# Three Loops on a Helix: A Nanobody Meets a DUF3168 Protein

What are we trying to hold? The target is a DUF3168 domain-containing protein from Microbacteriaceae, and DUF simply marks a domain of unknown function. The binder is a nanobody, a single antibody domain that reaches its target mainly through three loops, CDR1, CDR2 and CDR3.

The target: MGIVLASALVPTRFVDVEVLVLDFLTARIDAPVHTTVPAERPARFVRLWRNGGAAANRIVDRPQVTVEAWSTDSADAADLANRCRDLLLGAYTPMTLVRGVTEVSGPYSTPDPDTETPRYRFTVQLTVRAKR

The starting binder: QVQLQESGGGLVQAGGSLRLSCAASGTLDIILKMGWYRQAPGKERELVAGIGSDGFPLYADSVKGRFTISRDNAKNTVYLQMNSLKPEDTAVYYCAVHVYYRSGGGYSHQYWGQGTQVTVSS

A model of the two together, with the target as the first chain:
């Protein structure tokens, strides 16, 4: 009685979208991917984080994920950002709970304010089904 | 406390084959990517091949068609089958494993093996 009742009361949960996108991009690009800026910062890397977005209902989430490509060369940072963008918009279907990806803002230059290291940033919105 | 156990390097004649393996153990959470980098004397370390948890492979152009990466998620082990080896493949090969930890708000870390020498003689 108790185990069956406990299972029936388990709430639906949204997956950690940062982990999902981190795993997806890490497999598909030739650069390290992180959710924070590492203490031993590589010269060339990608950072991503959830930048808001609201659940549409209890079974559909619409997270916004910001992706930021860093490089010593501004053209390379832009190319890396565009590669990540193309993957997310065009090749997302291996992320099994993701039902769609749309662009919120395209890549723009935003050099690091402390070091002026070149970097480009963009934001996508994912449509994600809750995990049962 | 992650340990990477590398094996499979050595000396081989051009045209030959080697199979590298790297098993990860210790304090692991989510293993995202496993793969191999190499560094020849006087050169920068470069990606050879990587493979994500979903099995999606990535290869350097110089090794496409000759090397095959694969992964056994149950054993936390990555393999690199190196065929049609050339003298320019001579390098120290480093296993690389990228792990994400959910604790503390989430963070990731890339672990490196100590390297294994691959020498291809003509």
């Amino acid at each position: 009685m108790g185990i069956v009742l406990a299972s029936a009361l388990v709430p639906t949960r949204f997956v950690d979208v940062e982990v999902l996108v981190l795993d997806f991009l890490t497999a598909r690009i030739d650069a390290p991917v992180h959710t924070t800026v590492p203490a031993e910062r590589p010269a060339r890397f990608v950072r991503l984080w959830r930048n808001g977005g609201a659940a549409a209902n209890r079974i559909v989430d619409r997270p916004q994920v910001t992706v930021e490509a860093w490089s010593t060369d501004s053209a390379d940072a832009a190319d890396l950002a565009n590669r990540c963008r193309d993957l997310l918009l065009g090749a997302y279907t291996p992320m099994t709970l993701v039902r769609g990806v749309t662009e919120v803002s395209g890549p723009y230059s935003t050099p690091d304010p402390d070091t002026e290291t070149p970097r480009y940033r963009f934001t996508v919105q994912l449509t994600v089904r809750a995990k049962r | 406390q992650v340990q990477l156990q590398e094996s499979g390097g050595g000396l081989v004649q051009a045209g030959g084959s080697l199979r590298l393996s790297c098993a990860a153990s210790g304090t692991l959470d989510i293993i995202l990517k496993m793969g191999w980098y190499r560094q020849a004397p006087g050169k920068e370390r470069e990606l050879v091949a990587g493979i994500g948890s979903d099995g999606f492979p990535l290869y350097a152009d110089s090794v496409k068609g000759r090397f095959t990466i694969s992964r056994d998620n149950a054993k936390n082990t990555v393999y690199l089958q190196m065929n049609s080896l050339k003298p320019e493949d001579t390098a120290v090969y480093y296993c690389a494993v990228h792990v994400y930890y959910r604790s503390g708000g989430g963070y990731s870390h890339q672990y490196w093996g100590q390297g294994t020498q691959v020498t291809v003689s003509s």

Residues are numbered straight along each chain, not by an antibody scheme. The structures and the effects on binding described here are plausible, but all are computed and none is measured.

## The site on the target

Where does the binder sit? It covers the end of a target helix, with Val19, Leu22, Asp23, Thr26, Ala27 and Arg28, and the loop that follows, with Ile29, Asp30, Val33, His34, Thr35, Thr36 and Pro38. Pro94 lies nearby in another loop. The surface is mixed: greasy patches, polar threonines, and charges of both signs. Each step below changes the parent sequence, the best design so far, and asks what follows.

## CDR1 and CDR2 along the helix

Step 1. With respect to the target, does the G52D + F56Q variant bind more tightly than the parent sequence?

Prediction: No; binding is much weaker, and the parent sequence stays. Both mutations are in CDR2. In the parent, Gly52 only grazes the target's Ala27, while Phe56 lies against Ala27 and Arg28. The variant has no reliable modelled pose, so its new contacts are unknown. A likely factor is the loss of the aromatic ring at 56, though the pair cannot be separated.

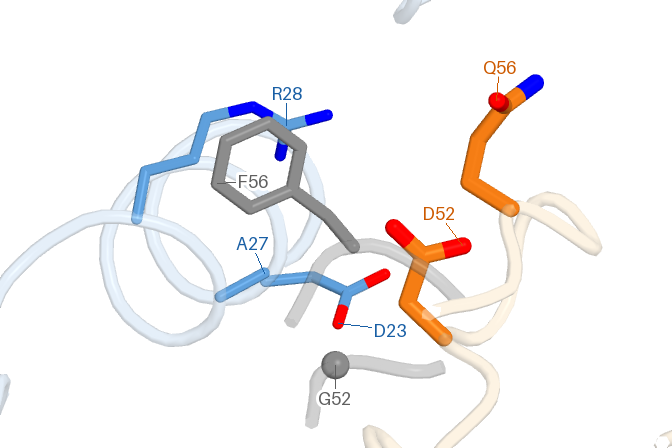
The mutations G52D and F56Q near target residues Asp23, Ala27 and Arg28, with old side chains gray, new ones orange and target residues blue. The close-ups each come from a single predicted structure, whose polar contacts are dashed; the description keeps to bonds found in a majority of the models.

Step 2. Is the L32H + K33Y variant expected to keep, gain or lose binding?

Prediction: Likely to lose it, by a large margin; the parent sequence is kept. These CDR1 neighbours both face the helix. Leu32 packs against the target's Leu22, Asp23 and Thr26. Lys33 rests on Thr26, and its side chain hydrogen-bonds to the backbone of Thr26 and Ile29. The model gives no trustworthy replacement contacts. Histidine is more polar than leucine, which may suit Leu22 less well, but this test does not say which mutation matters.

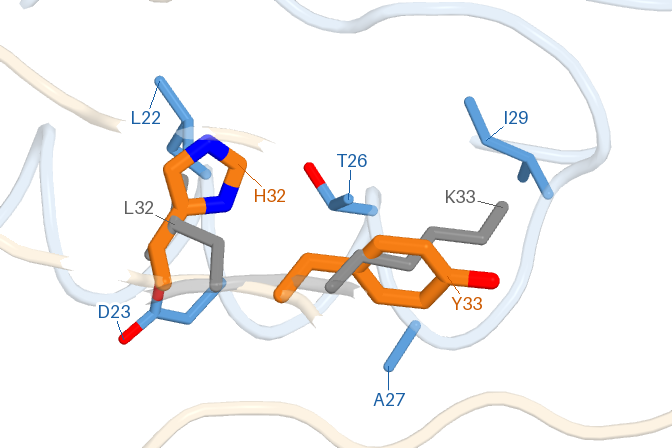
The mutations L32H and K33Y near target residues Leu22, Asp23, Thr26, Ala27 and Ile29.

Step 3. Should D54N + F56P go into the affinity-maturation round?

Prediction: No; it seems to undermine binding, and the parent sequence remains in place. In CDR2, Asp54 forms a salt bridge with the target's Arg28, and Phe56 packs on Ala27 and Arg28. Asparagine has no charge to offer Arg28, and proline has no aromatic ring. Either loss could contribute. The variant's own pose is too uncertain to read.

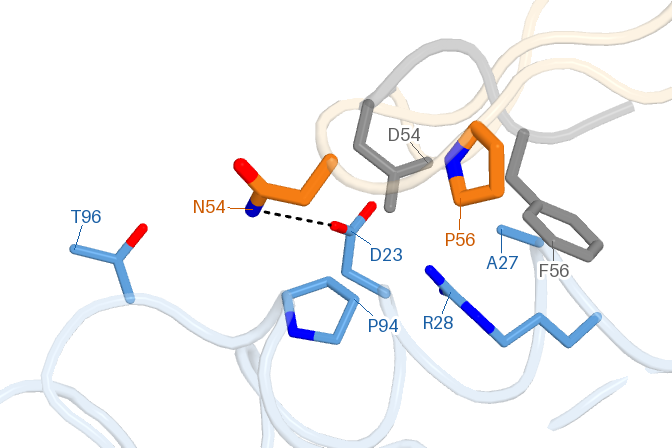
The mutations D54N and F56P near target residues Asp23, Ala27, Arg28, Pro94 and Thr96.

Step 4. Does the L32I + G106Y variant bind the target more tightly than the parent?

Prediction: No; binding is weaker, so neither mutation is carried forward. Leu32, in CDR1, packs on the target's Leu22, Asp23 and Thr26. Gly106, in CDR3, makes only slight contact with Thr35 and Thr36. Isoleucine is as greasy as leucine but differently shaped, and tyrosine adds a large side chain where there was none. Either change might disturb the fit. With no dependable pose, the cause stays open.

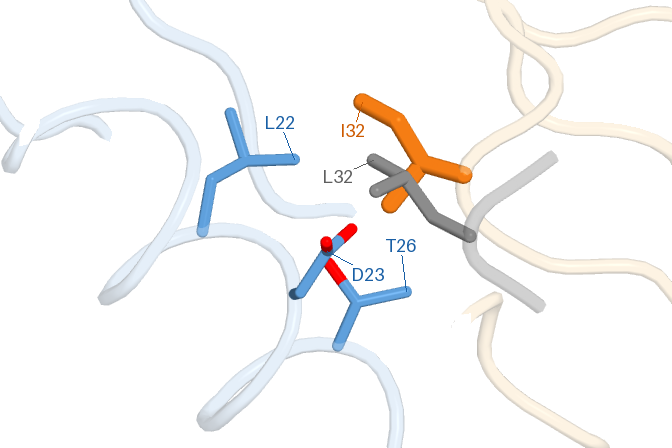
The mutation L32I near target residues Leu22, Asp23 and Thr26.

Step 5. What should we expect of G52Y + S53T: binding kept, gained or lost?

Prediction: Likely lost, and heavily; the parent sequence stands. These residues are adjacent in CDR2. Gly52 skims Ala27, and Ser53 hydrogen-bonds to the target's Asp23. Threonine keeps a hydroxyl group, so the chance of that bond is not plainly removed. The bulk of tyrosine at 52 may be the harder change to absorb, but no reliable pose confirms it.

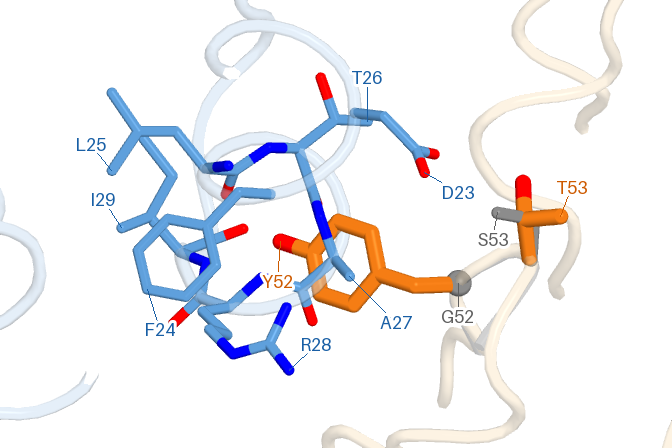
The mutations G52Y and S53T, with the variant laid onto the parent's pose, near target residues Asp23, Phe24, Leu25, Thr26, Ala27, Arg28 and Ile29.

Step 6. Should D54Q, on its own, go into the affinity-maturation round?

Prediction: No; it seems to weaken binding, and Asp54 stays. In the parent, this CDR2 residue pairs its negative charge with the target's positive Arg28. Glutamine is polar but neutral, so it cannot form that salt bridge. This is a reasonable explanation for the loss, although the model does not show where Gln54 settles.

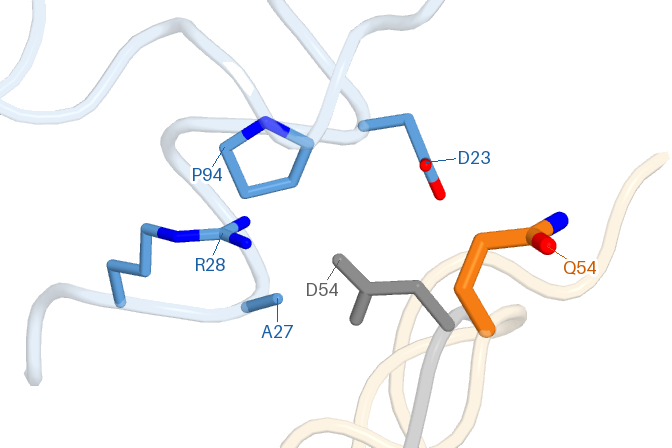
The mutation D54Q near target residues Asp23, Ala27, Arg28 and Pro94.

Step 7. With respect to the target, does the L32P + G52M variant bind more tightly than the parent sequence?

Prediction: No; binding is much weaker, and the parent is unchanged. Leu32 in CDR1 covers the target's Leu22, Asp23 and Thr26, while Gly52 in CDR2 just brushes Ala27. Proline offers a smaller greasy surface than leucine and stiffens the chain, and methionine adds bulk at 52. Both could hurt. They are tested together, without a confident pose, so neither can be blamed alone.

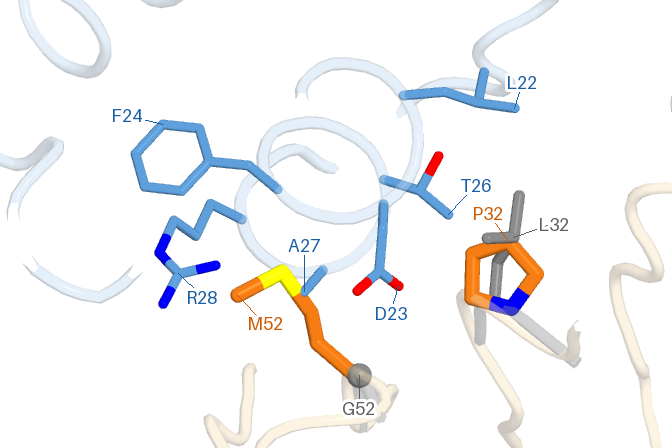
The mutations L32P and G52M, with the variant laid onto the parent's pose, near target residues Leu22, Asp23, Phe24, Thr26, Ala27 and Arg28.

Step 8. Is the K33Q variant expected to keep, gain or lose binding?

Prediction: Likely to lose it, with a large drop; Lys33 stays in the parent. This CDR1 side chain packs on the target's Thr26 and hydrogen-bonds to the backbone of Thr26 and Ile29. Glutamine can also hydrogen-bond, but it is shorter and uncharged, and may not replace both roles. Its modelled position is not firm enough to check.

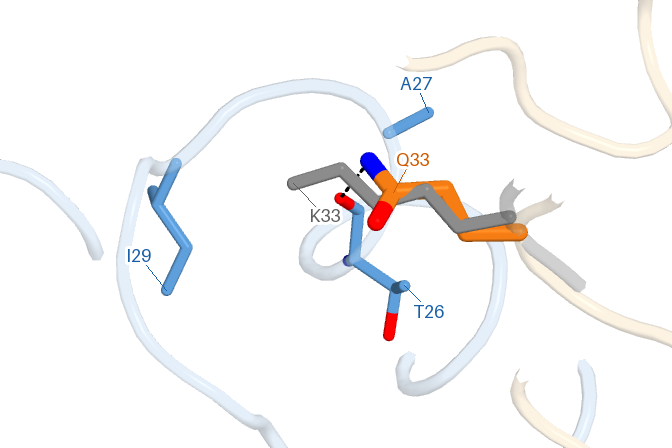
The mutation K33Q near target residues Thr26, Ala27 and Ile29.

Step 9. Should F56D go into the affinity-maturation round?

Prediction: No; it seems to reduce binding, and the parent sequence keeps Phe56. This CDR2 ring packs on the target's Ala27 and Arg28. Aspartate could in principle attract Arg28, but it gives up the broad aromatic surface, and that loss may outweigh the charge. No settled pose shows what Asp56 actually touches.

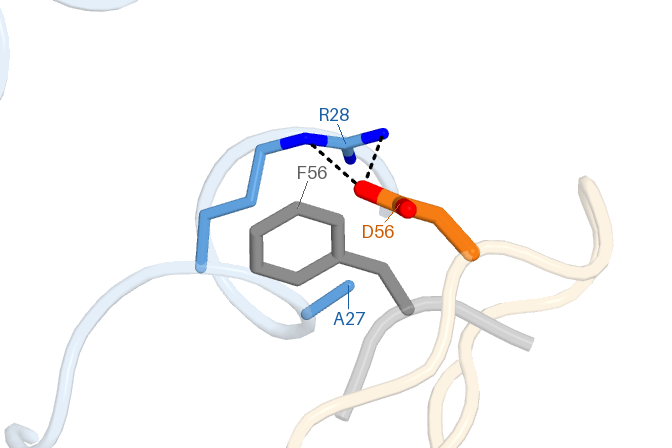
The mutation F56D near target residues Ala27 and Arg28.

Step 10. Does K33Y, now without a partner, make the binder hold the target more tightly?

Prediction: No, binding is essentially unchanged, and the parent sequence is retained. Tyr33 packs on the target's Thr26 and Ala27, and its backbone hydrogen-bonds to Asp23. The whole pose shifts. Ile30 now packs on Val19, and the backbone of Ser53 hydrogen-bonds to Asp23. In exchange, Asp54 loses its salt bridge with Arg28 and sits near the like-charged Asp23, while Leu47 loses its packing on Asp30 and Leu58 its packing on Ile29. Gains and losses may roughly cancel. Since K33Y alone is predicted neutral, the large drop in step 2 points to L32H, or to the combination.

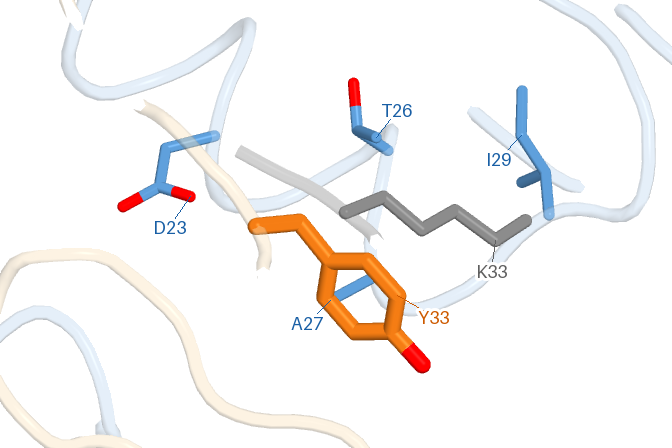
The mutation K33Y near target residues Asp23, Thr26, Ala27 and Ile29.

Step 11. Is the F56Y + P57T variant expected to keep, gain or lose binding?

Prediction: Likely to gain binding; both mutations enter the parent sequence. In CDR2, Tyr56 packs on the target's Ala27 and Arg28 just as Phe56 did. Position 57 has no steady target contact before or after. The contacts therefore do not explain the improvement, and the pair leaves the credit unassigned. What they do show is that an aromatic ring is kept at 56.

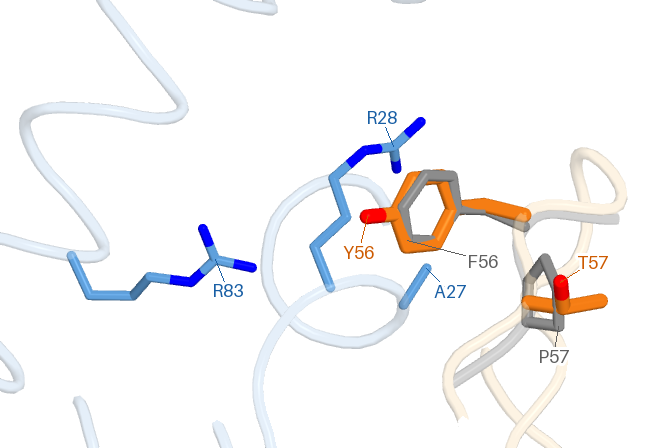
The mutations F56Y and P57T near target residues Ala27, Arg28 and Arg83.

## From the edge of CDR2 into CDR3

Step 12. Should L58R + S108G go into the affinity-maturation round?

Prediction: No; it seems to weaken binding, and the parent sequence stays. Leu58, at the edge of CDR2, packs on the target's Arg28 and Ile29; Arg58 instead forms a salt bridge with Asp30. In CDR3, Ser108 hydrogen-bonds to His34 and to the backbone of Val33, and Gly108 has no steady contact. Lys33 also loses its hydrogen bonds to the backbone of Thr26 and Ile29, and Tyr37 its bond to Asp30. Ile30 gains packing on Val19 and Tyr100 a hydrogen bond to Thr35. The new salt bridge apparently does not repay the losses.

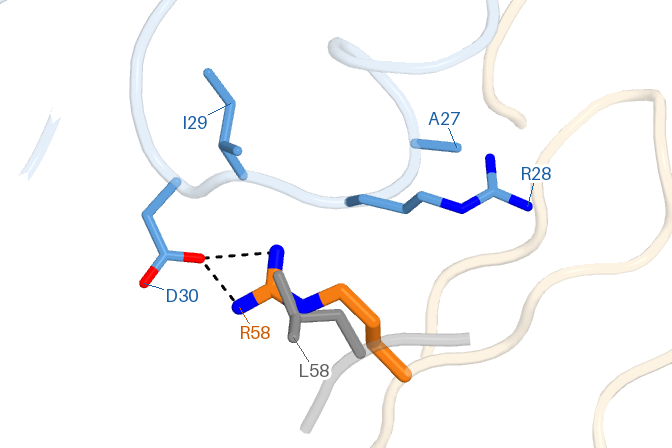
The mutation L58R near target residues Ala27, Arg28, Ile29 and Asp30.

Step 13. With respect to the target, does the G52L + S108M variant bind more tightly than the parent?

Prediction: No; binding is far weaker, and neither mutation is kept. Gly52 in CDR2 lightly touches Ala27, while Ser108 in CDR3 hydrogen-bonds to His34 and the backbone of Val33. Leucine and methionine are both large and greasy, and methionine's side chain cannot replace serine's hydroxyl. Crowding at 52 is another possibility. The pose is unreliable and the two effects remain tangled.

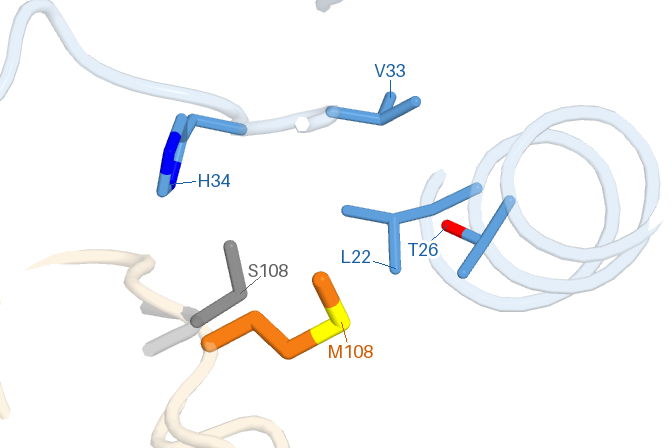
The mutation S108M near target residues Leu22, Thr26, Val33 and His34.

Step 14. Would S103G + Y107Q be expected to keep, gain or lose binding?

Prediction: Likely to gain it, and by a large margin; both mutations join the parent sequence. Both lie in CDR3. Position 103 has no steady target contact either way. Tyr107 only grazes Thr35, whereas Gln107 packs on the target's Pro38. Nearby, Tyr100 gains a hydrogen bond to Thr35, the backbone of Gly105 bonds to Thr36, and Gly106 and Thr35 bond backbone to backbone. The better-engaged loop may explain the gain, but which mutation brings it about is not resolved.

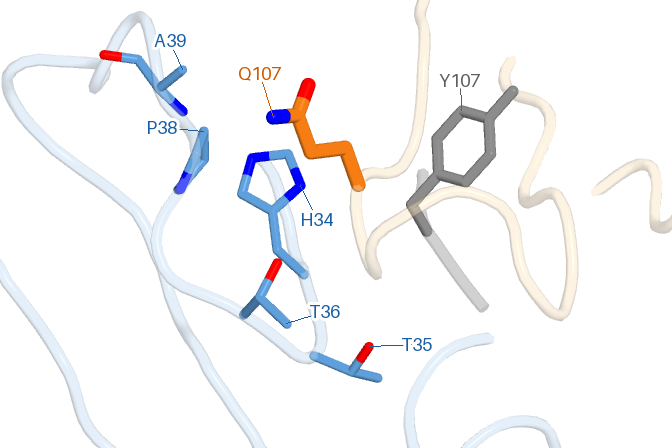
The mutation Y107Q near target residues His34, Thr35, Thr36, Pro38 and Ala39.

Step 15. Should G52Y + Y100R go into the affinity-maturation round?

Prediction: No; it seems to undermine binding severely, and the parent sequence holds. Gly52 barely meets Ala27, but Tyr100 in CDR3 packs on the target's Val19, Leu22 and Thr35 and hydrogen-bonds to Thr35. Arginine brings a positive charge to a partly greasy pocket and lacks the aromatic ring, a plausible source of trouble. Tyrosine at 52 may add to it, and no sound pose divides the blame.

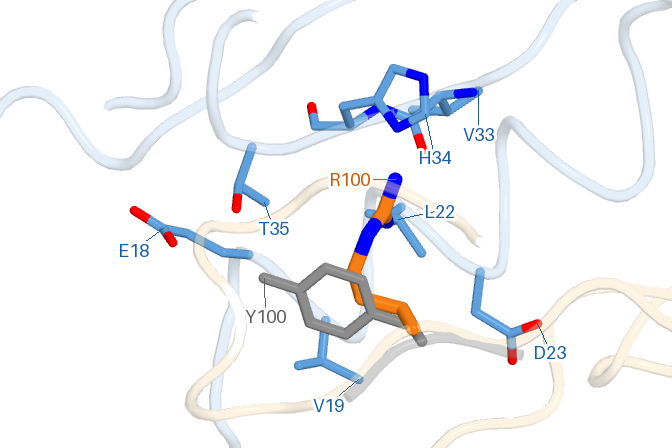
The mutations G52Y and Y100R, with the variant laid onto the parent's pose, centred on Y100R near target residues Glu18, Val19, Leu22, Asp23, Val33, His34 and Thr35.

Step 16. Does the S108V variant bind the target more tightly than the parent sequence?

Prediction: Yes, it binds more tightly, and Val108 is carried forward. In CDR3, Ser108 hydrogen-bonds through its side chain to His34 and the backbone of Val33, and through its own backbone to His34. Val108 keeps the backbone bond to His34, gives up the side-chain bonds, and packs on Leu22 and His34. Gly105 and Gly106 also lose backbone bonds to Thr36. Greasy contact with Leu22 probably helps to compensate for the lost polar ones.

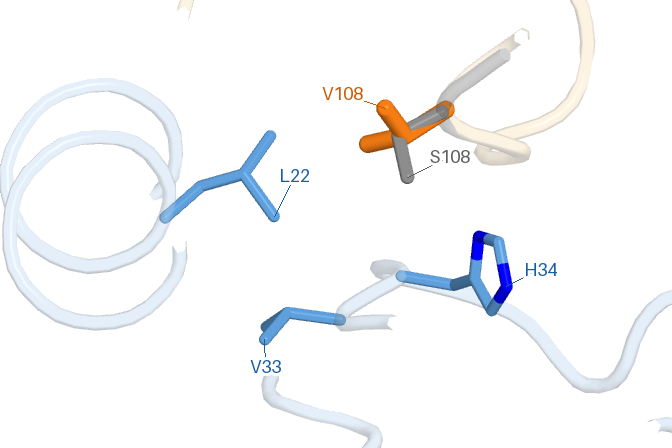
The mutation S108V near target residues Leu22, Val33 and His34.

Step 17. Is the H109Y variant expected to keep, gain or lose binding?

Prediction: Likely to keep it, with essentially no change; the parent sequence retains His109. This residue is near the end of CDR3, and neither histidine nor tyrosine makes a steady contact with the target. A side chain that does not take part in the interface would be expected to matter little.

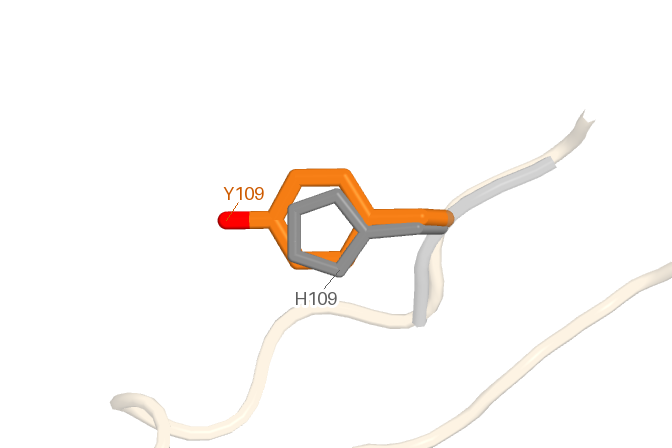
The mutation H109Y, with no target residue close enough to be drawn.

Step 18. Should Y56D go into the affinity-maturation round?

Prediction: No; it seems to damage binding badly, and the parent sequence keeps Tyr56. This CDR2 ring packs on the target's Ala27 and Arg28, but Asp56 packs on Pro94 instead. Lys33 loses its packing on Thr26 and Val108 its packing on His34, while the backbone of Gly105 gains a bond to Thr36. As with F56D, the loss of the aromatic surface is a likely cause.

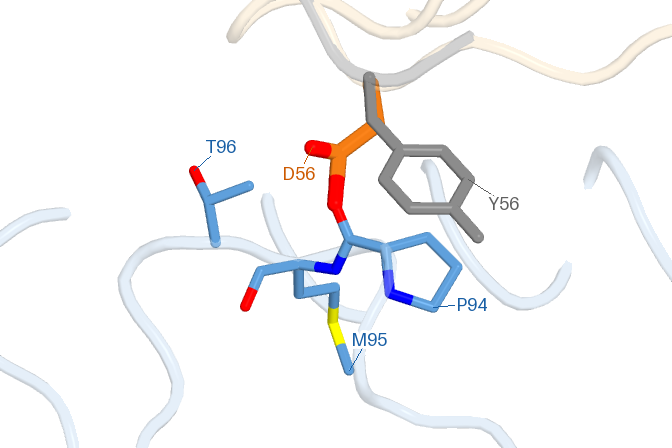
The mutation Y56D, with the old binder laid onto the new pose, near target residues Pro94, Met95 and Thr96.

## The design that emerges

The best design overall is the parent sequence left after step 16. It carries F56Y, P57T, S103G, Y107Q and S108V, and is predicted to bind far better than the starting binder.

The final binder: QVQLQESGGGLVQAGGSLRLSCAASGTLDIILKMGWYRQAPGKERELVAGIGSDGYTLYADSVKGRFTISRDNAKNTVYLQMNSLKPEDTAVYYCAVHVYYRGGGGQVHQYWGQGTQVTVSS

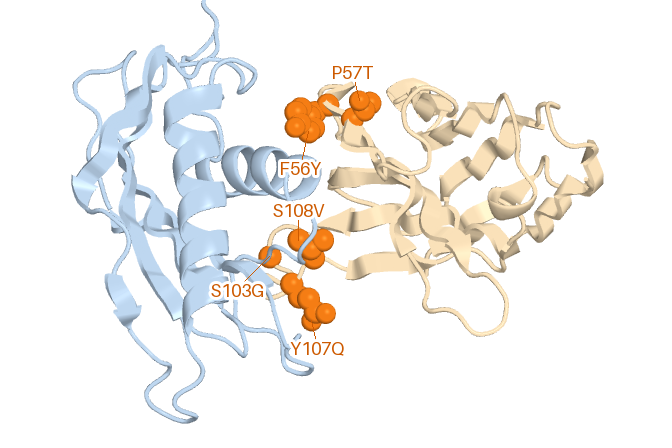
The whole final complex, with the target pale blue, the binder pale orange and the side chains that differ from the start shown as orange spheres.

## What this target wants from a binder

What do the predictions favor along the helix? At 56 they favor an aromatic residue against Ala27 and Arg28: aspartate alone fails in two parents, and glutamine and proline fail in pairs. At 54 they favor a negative charge facing Arg28, since neutral glutamine loses binding by itself. At 32 leucine suits Leu22, Asp23 and Thr26; histidine, isoleucine and proline all do worse, though always with a partner mutation. At 33 lysine works and tyrosine is tolerated, while glutamine is not.

And in CDR3? Tyr100 appears well suited to Val19, Leu22 and Thr35, though its only replacement, arginine, came with another mutation. At 108 the predictions favor compact, greasy valine against Leu22 and His34; methionine and glycine appear only in losing pairs. Gln107 on Pro38 belongs to a strongly favored pair, so its own share is uncertain.

What is best avoided? Bulk or charge at Gly52 is a poor bet, since every variant there loses, though never tested alone. The same caution applies to replacing Leu58 with arginine to reach Asp30. Position 109, by contrast, seems free to vary between histidine and tyrosine. In short, the predictions favor an aromatic ring and a negative charge near Arg28, greasy contacts around Leu22, and a CDR3 that stays close to His34 and Thr35.